User: I want to learn what makes a nanobody sit better on phthalate 4,5-dioxygenase oxygenase reductase subunit, possibly a single domain of it. Numbering simply runs along each chain as shown.
Target sequence: MKKIEINSTITINDSSNNSLLETLEDQGIIAESQCRNGDCGSCRCTLVSGEVSYSTFPLAFLAPNEILPCVCKAETSLVIKDLNYQLLNDRKTKNDSK
Starting nanobody: QVQLVETGGGLVQTGGSLRLSCKASGRGLDLYAFGWFRQAPGKERDFVAKINHDGDSTTYADSVKGRFTISRDNASNMVYLLMNNLKPEDTAVYYCAAFDMRVRPSPDHPPRAYWGQGTQVTVSS

Predicted starting complex, target first:
Amino acid sequence: MKKIEINSTITINDSSNNSLLETLEDQGIIAESQCRNGDCGSCRCTLVSGEVSYSTFPLAFLAPNEILPCVCKAETSLVIKDLNYQLLNDRKTKNDSK
Amino acid sequence: QVQLVETGGGLVQTGGSLRLSCKASGRGLDLYAFGWFRQAPGKERDFVAKINHDGDSTTYADSVKGRFTISRDNASNMVYLLMNNLKPEDTAVYYCAAFDMRVRPSPDHPPRAYWGQGTQVTVSS
């Protein structure tokens, strides 16, 4: 079972063969995404440790240590940072002015 | 190391067709995914089409679906983009790109994509 540490605040278990983005979403961590095909870079984050693999040509990588969760999978336990996300319940709380 | 050279660009009338070619040189190219991208003056580089290493999985930008076809020939290490029904908005420099699908990126081994020099496509009204 692989462990994913996010932004030094949350650790989740990854026991799936899904994309990193889908794994996060399944755990209630709603990361920013638009294209989900590696095209736009909205899901990008920084890989601090661990290995990933890509399911397709990642179109929008900018820095050497950035990854695109929407088109990659965790191959080991990971430490990632700079992920833009909301927790499912926190999204409703932060939008109290809605 | 992978080197990519695009050819086949040129001037064409609206409604016309062109076929772009990308010659890839290197080792293990059958395990690479390839893509075509384009950049119009004053715009960011846009995705056009990509083809996975197995040759069966292709993806197209919405703006080119039904008009463009990506293909590859592993025997000759060629990647093609057949462009039909060309429009003025297709005018751009077109780039071939390659990505080694075997890599497992990590902080110590960042991913690497390879890019060609580009070929100009101009579609006149």
How does the starting design sit?

Reply: Its centre is the target's F57, a loop residue touched by A33 in CDR1, F37 in the framework, and A97, F99 and A113 in CDR3. F37 and framework F47 also reach the target's L59. From CDR2, K50 hydrogen-bonds to the target's T56 and to the backbone of N37 and F57, while N52 bonds to the backbone of S55. The rest of CDR3 runs along the target's strand residues 47 to 54: P105 pairs backbone to backbone with V52, and nearby R104 forms a salt bridge with the target's E75. These structures, like every binding change we discuss, come from a computational model scoring predicted interfaces, not from measurement.

User: Take M101L, V103H and P105A, all in CDR3. M101 touches the target's S55 and T56, V103 only grazes V52, and P105 packs against V52 and Y54 besides its backbone pairing. Does binding rise after these edits?

Reply: Yes, it is predicted to rise sharply, and this design becomes the template. L101 now touches only the target's T56, H103 grazes V52 and S53, and A105 keeps the backbone pairing but loses its side-chain packing. Listed contacts shrink, so they don't explain the gain, and the three edits can't be separated.

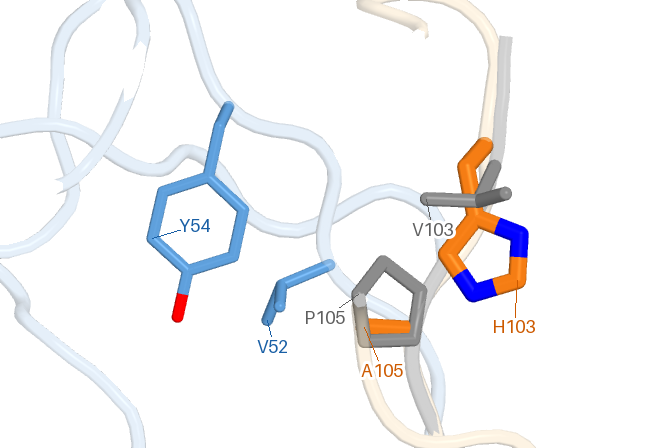
P105A and V103H near the target's V52 and Y54, with the old side chains in gray, the new ones in orange and the target's residues in blue. Dashes in these pictures mark polar contacts in a single prediction; only those that persist from model to model count as bonds in the text.

User: Next, K50L in CDR2 with R104S and A105I in CDR3. K50 holds T56 and the backbone of N37 and F57; R104 now bridges both of the target's acids, E51 and E75; A105 pairs with V52. Do these edits leave the affinity intact?

Reply: No, predicted affinity drops steeply, and the template stays. L50 merely packs on the target's F57, and S104 touches E51 without a charge to offer. I105 keeps the backbone pairing and adds contact with Y54. Losing two positively charged side chains and their bonds probably hurts, though the trio hides each edit's share.

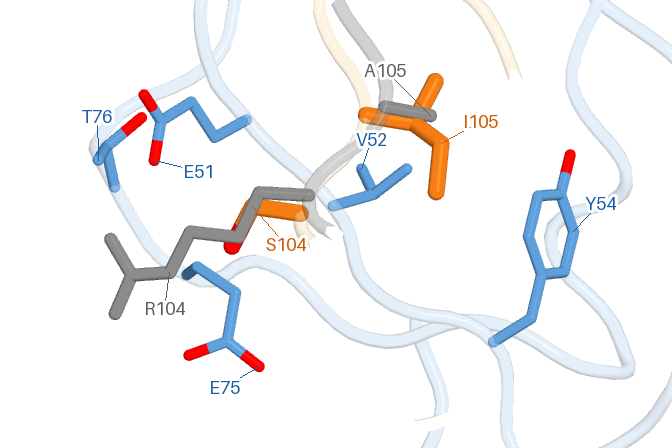
A105I and R104S beside the target's E51, V52, Y54, E75 and T76.

User: Then N52S in CDR2, with A98T and S106Y in CDR3. N52 bonds to the backbone of the target's S55 and packs on T56, A98 grazes F57, and S106 brushes L47, G50 and E51. Could they give a tighter hold?

Reply: No, the model expects a looser hold, so the template is unchanged. S52 has no steady contact, T98 still grazes the target's F57, and Y106 only brushes N65. The pose shifts: L101 and H103 gain backbone pairings with Y54 and V52, but R104 loses its salt bridges to E51 and E75. That lost charge pairing may outweigh the gains.

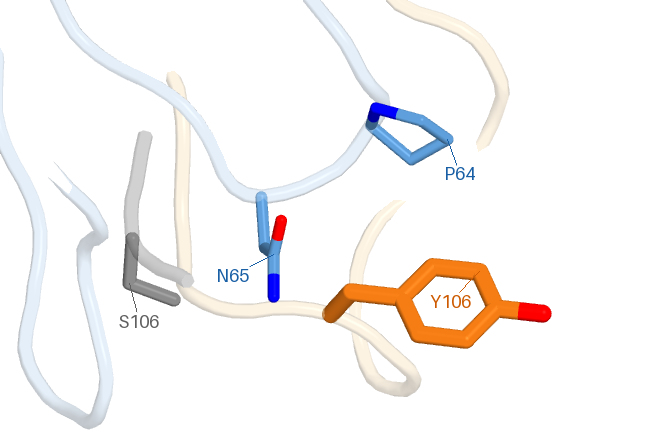
S106Y near the target's P64 and N65, with the old binder laid onto the new pose.

User: What about A105L alone? A105 in CDR3 pairs through its backbone with the target's V52. Does binding rise?

Reply: No, it is predicted to fall, and the template stays. L105 keeps that pairing and packs on the target's V52 and Y54 as well. More contact with a worse result suggests that the extra bulk fits poorly here, though the contacts don't show why.

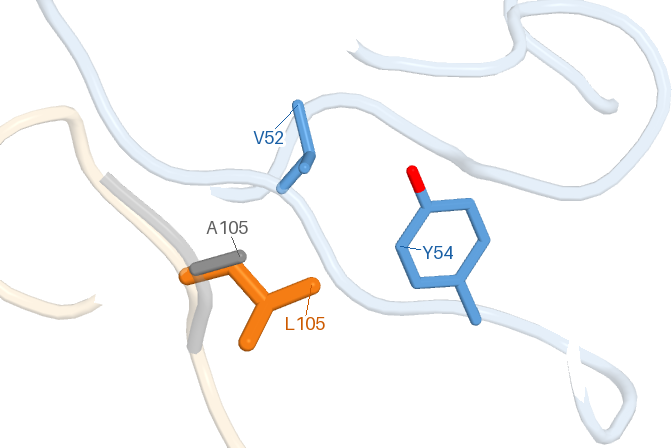
A105L beside the target's V52 and Y54.

User: Now F99H and A113V, both in CDR3. F99 packs on the target's Y54, F57 and P58, and A113 on F57. Is affinity left intact?

Reply: Yes, modelled affinity is about intact, but with no gain the template stays. H99 keeps the target's F57 and P58 and loses Y54, while V113 stays on F57. The pose shifts, too: K50 gains contact with F57 and L101 pairs with Y54, while N52 loses T56 and R104 loses E75. Gains and losses may simply offset each other.

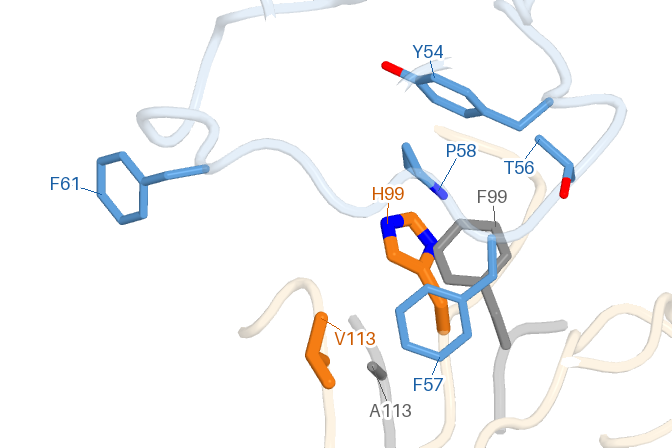
F99H and A113V around the target's Y54, T56, F57, P58 and F61.

User: Consider L101H with A105Y, again in CDR3. L101 packs on the target's T56, and A105 has its backbone pairing with V52. Could this pair tighten the hold?

Reply: No, a far looser hold is predicted, and the template stands. H101 gains a backbone pairing with the target's Y54 and packs on Y54 and S55; Y105 keeps its V52 pairing and adds Y54. Meanwhile N52 loses its bond to S55 and its contact with T56. Larger side chains may crowd this stretch, but the two edits aren't separated.

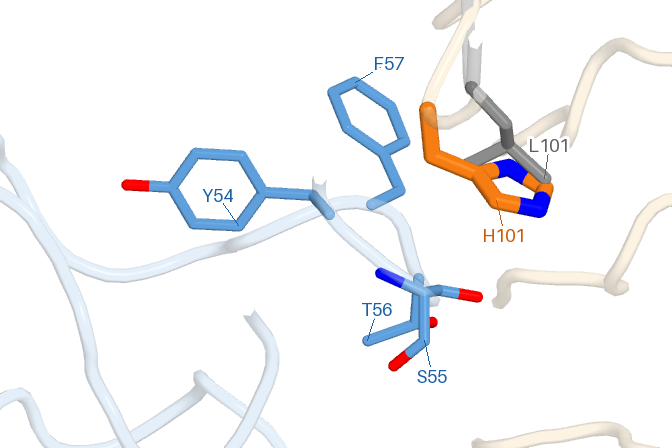
L101H near the target's Y54, S55, T56 and F57.

User: Next come G35M in CDR1 and F99M and A113S in CDR3. G35 grazes the target's F57, F99 packs on Y54, F57 and P58, and A113 sits on F57. Does binding rise?

Reply: No, it is expected to fall, and the template stays. M35 packs on the target's F57 and L59, while M99 and S113 keep the contacts of the residues they replace. F37, however, loses F57. M35 may be taking the space F37 used, though any of the three edits could be to blame.

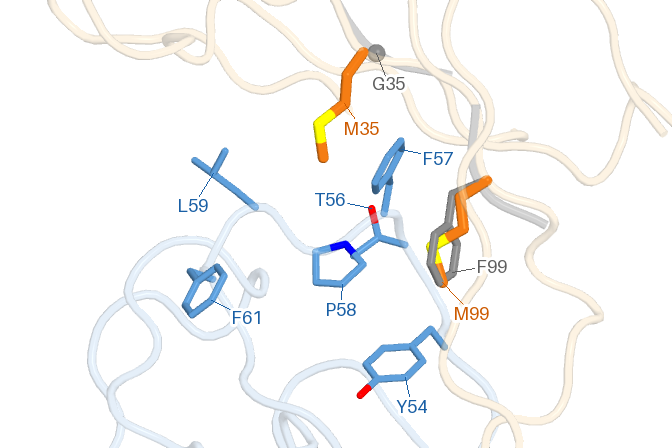
F99M and G35M around the target's Y54, T56, F57, P58, L59 and F61.

User: R104F is a single edit in CDR3. R104 packs on the target's E51 and E75 and forms salt bridges with both. Does affinity stay intact?

Reply: No, predicted affinity drops, so R104 stays in the template. F104 still packs on the target's E51 and E75, and on S53 too, but it can't form a salt bridge. The likely reason is that an uncharged ring is a poor partner for two acids.

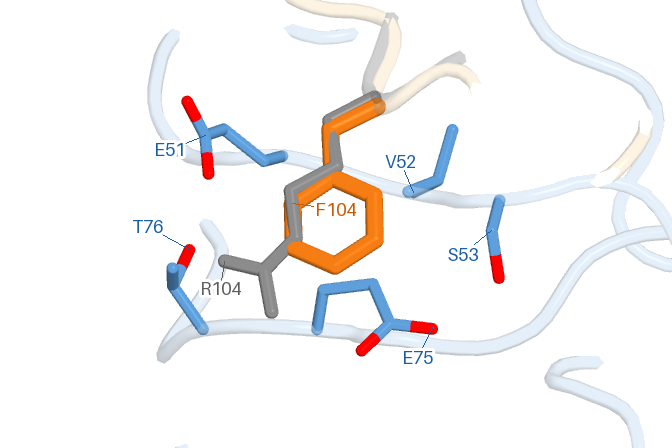
R104F beside the target's E51, V52, S53, E75 and T76.

User: Could A98L bring a tighter hold? A98, in CDR3, only grazes the target's F57.

Reply: No, the predicted hold stays similar, and the template is kept. L98 still only grazes the target's F57, while A33 and A113 lose their contact with it. The larger side chain seems to buy no useful new surface.

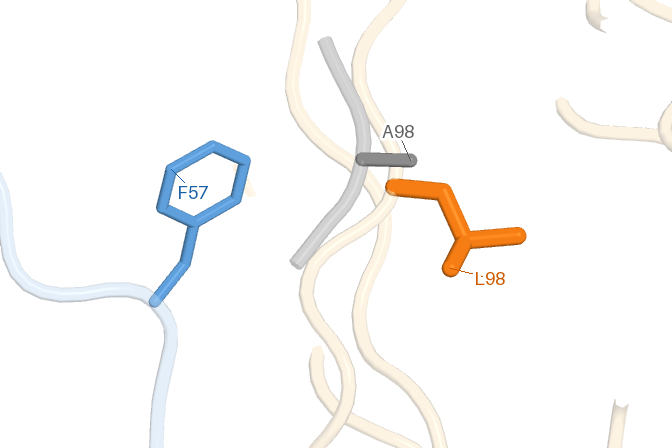
A98L near the target's F57.

User: R112Y changes a CDR3 residue with no steady target contact. Does binding rise?

Reply: Yes, it is predicted to rise, and Y112 joins the template. It packs on the target's L62, where an aromatic ring plausibly suits an apolar neighbour better than a charge does. The pose also shifts: L101 pairs with the target's Y54 and R102 gains a salt bridge with E51, while N52 loses T56 and R104 loses E75.

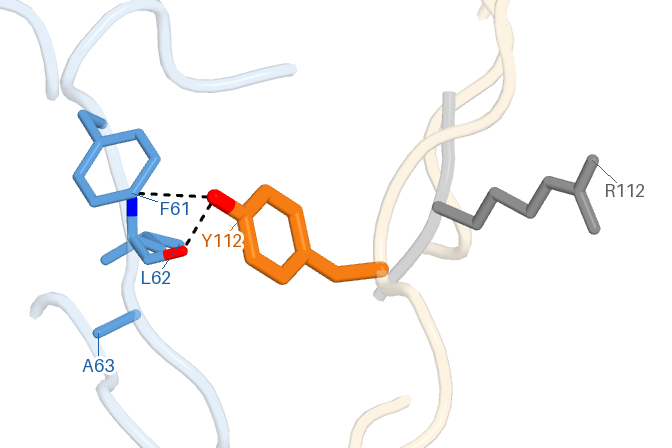
R112Y near the target's F61, L62 and A63.

User: From there, take L101F and Y112A in CDR3. L101 pairs with the target's Y54 and packs on Y54 and T56; Y112 packs on L62. Is affinity intact?

Reply: No, predicted affinity drops heavily, and the template stays. The model doesn't settle on a reliable placement for this design, so its contacts can't be read. Losing the ring at 112 may contribute, but L101F could matter just as much.

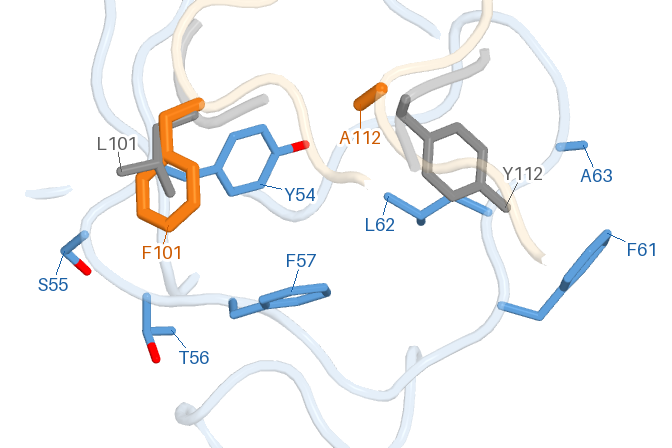
L101F and Y112A around the target's Y54, S55, T56, F57, F61, L62 and A63.

User: Now D100N and A113L, both in CDR3. In this template neither D100 nor A113 has a steady target contact. Could they give a tighter hold?

Reply: Yes, a tighter hold is predicted, and both edits enter the template. L113 packs on the target's F57, N100 still touches nothing steadily, and R102 adds contact with E75. S106 and H109 lose their bonds to N65. Leucine's apolar contact with F57 is a plausible source of the gain, but D100N came with it, so the credit stays shared.

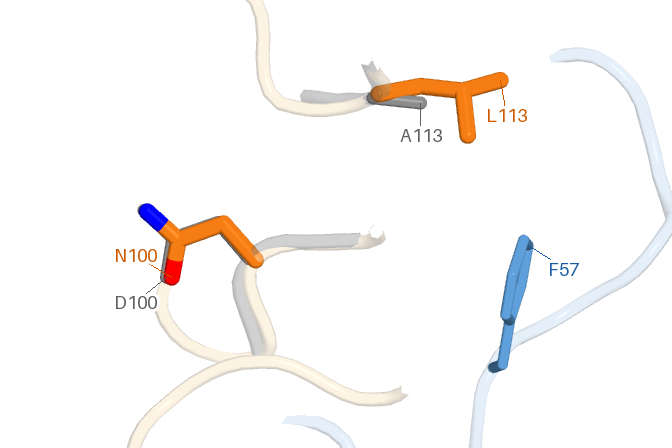
A113L and D100N near the target's F57.

User: H109Y is next. H109, in CDR3, grazes the target's P64 and N65. Does binding rise?

Reply: No, it is predicted to stay flat, and H109 remains in the template. Y109 packs more firmly on the same two residues, yet the added contact seems to be worth little at this edge.

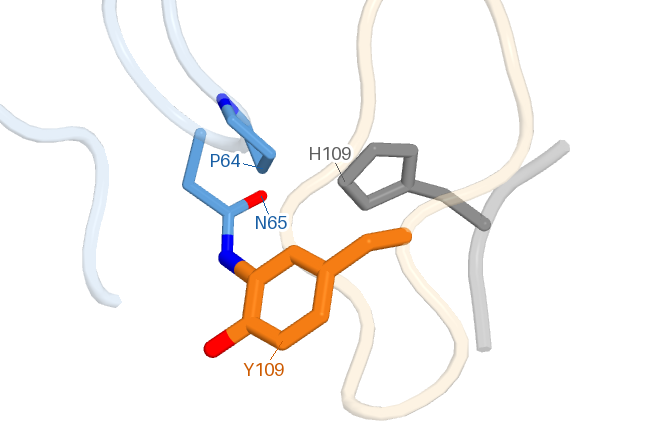
H109Y beside the target's P64 and N65.

User: And N52G in CDR2? N52 bonds to the backbone of the target's S55. Is affinity left intact?

Reply: Yes, computed affinity is about intact, though the template keeps N52. G52 has no steady contact, so the lost hydrogen bond probably contributes little here.

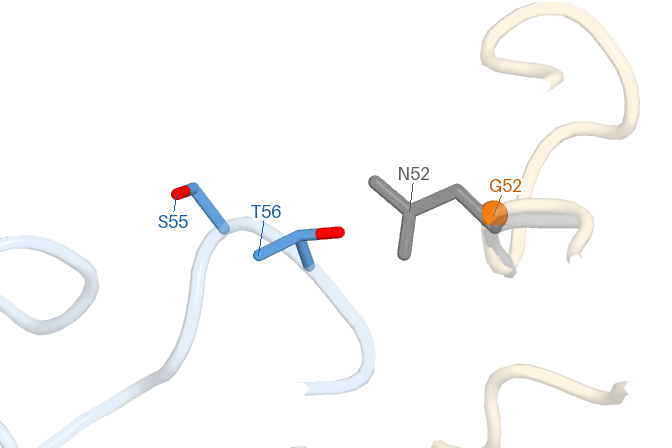
N52G near the target's S55 and T56.

User: Suppose N52G is combined with N100L and H103V in CDR3. N52 has that S55 bond, N100 has no steady contact, and H103 pairs with the target's V52 and packs on Y54. Could the hold tighten?

Reply: No, a far looser hold is predicted, and the template stays. G52 and L100 make no steady contact, and V103 keeps both of H103's. Y112 even gains a bond to the backbone of the target's L62, while A105 loses V48. The contacts don't explain so large a drop. Since N52G alone is neutral, suspicion falls on N100L, H103V or the combination.

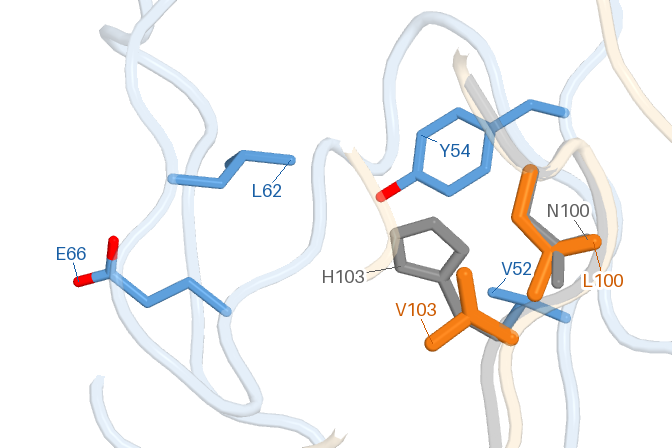
H103V and N100L near the target's V52, Y54, L62 and E66.

User: Now F99E in CDR3. F99 packs on the target's Y54, F57, P58 and L62. Does binding rise?

Reply: No, it is predicted to fall a long way, and F99 stays. E99 keeps the target's F57 and P58 but loses Y54 and L62, and L101 loses T56. A negative charge is probably a poor match for this largely apolar patch.

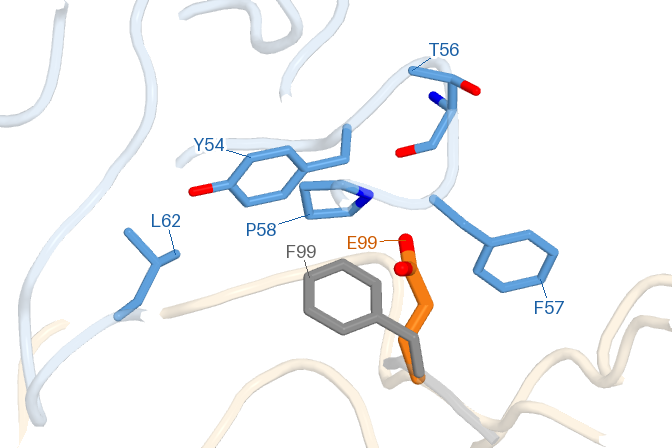
F99E around the target's Y54, T56, F57, P58 and L62.

User: Which design ends up best?

Reply: The template carrying M101L, V103H, P105A, R112Y, D100N and A113L, predicted to bind far better than the starting design.
Best design: QVQLVETGGGLVQTGGSLRLSCKASGRGLDLYAFGWFRQAPGKERDFVAKINHDGDSTTYADSVKGRFTISRDNASNMVYLLMNNLKPEDTAVYYCAAFNLRHRASPDHPPYLYWGQGTQVTVSS

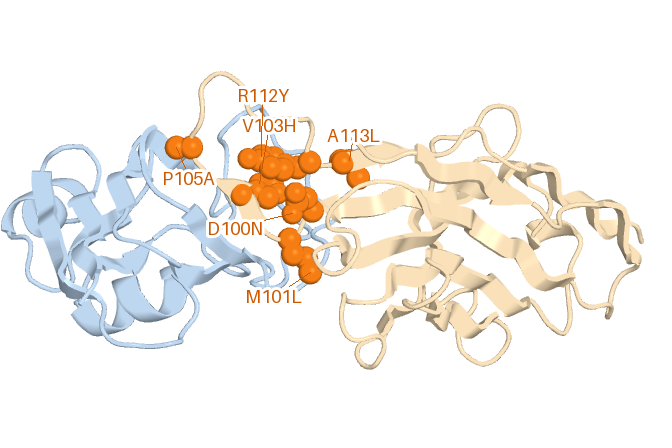
The whole complex, with the target in pale blue, the binder in pale orange and the side chains that differ from the start as orange spheres.

User: So what does this target want from a binder?

Reply: The predictions favor an apolar centre flanked by positive charge. Around the target's F57 and L59, that means keeping A33, F37, F47 and A97, with an aromatic at 99. F99 is the best choice tried; histidine holds level alongside A113V, and glutamate is clearly to be avoided. Leucine at 113 looks useful against F57, though its gain is shared with D100N.

Facing the target's E51 and E75, arginine suits 104: phenylalanine alone costs binding, and serine fails in company. R102 also reaches these acids in the best design. K50 is worth keeping for its bonds to T56 and F57, though its loss was only tried alongside other edits.

Along the target's strand, 105 favors small alanine. Leucine alone is worse, and isoleucine and tyrosine fail in combinations, even though all three keep the backbone pairing. Leucine at 101 and histidine at 103 are the safer choices, with their individual effects unproven. Tyrosine at 112 helps on its own, although its contact with L62 isn't steady in the final pose.

Positions 52, 98 and 109 look tolerant: glycine, leucine and tyrosine, respectively, change little there. Above all, avoid judging an edit by added contact alone, because A105L gains contacts and is still predicted to bind worse.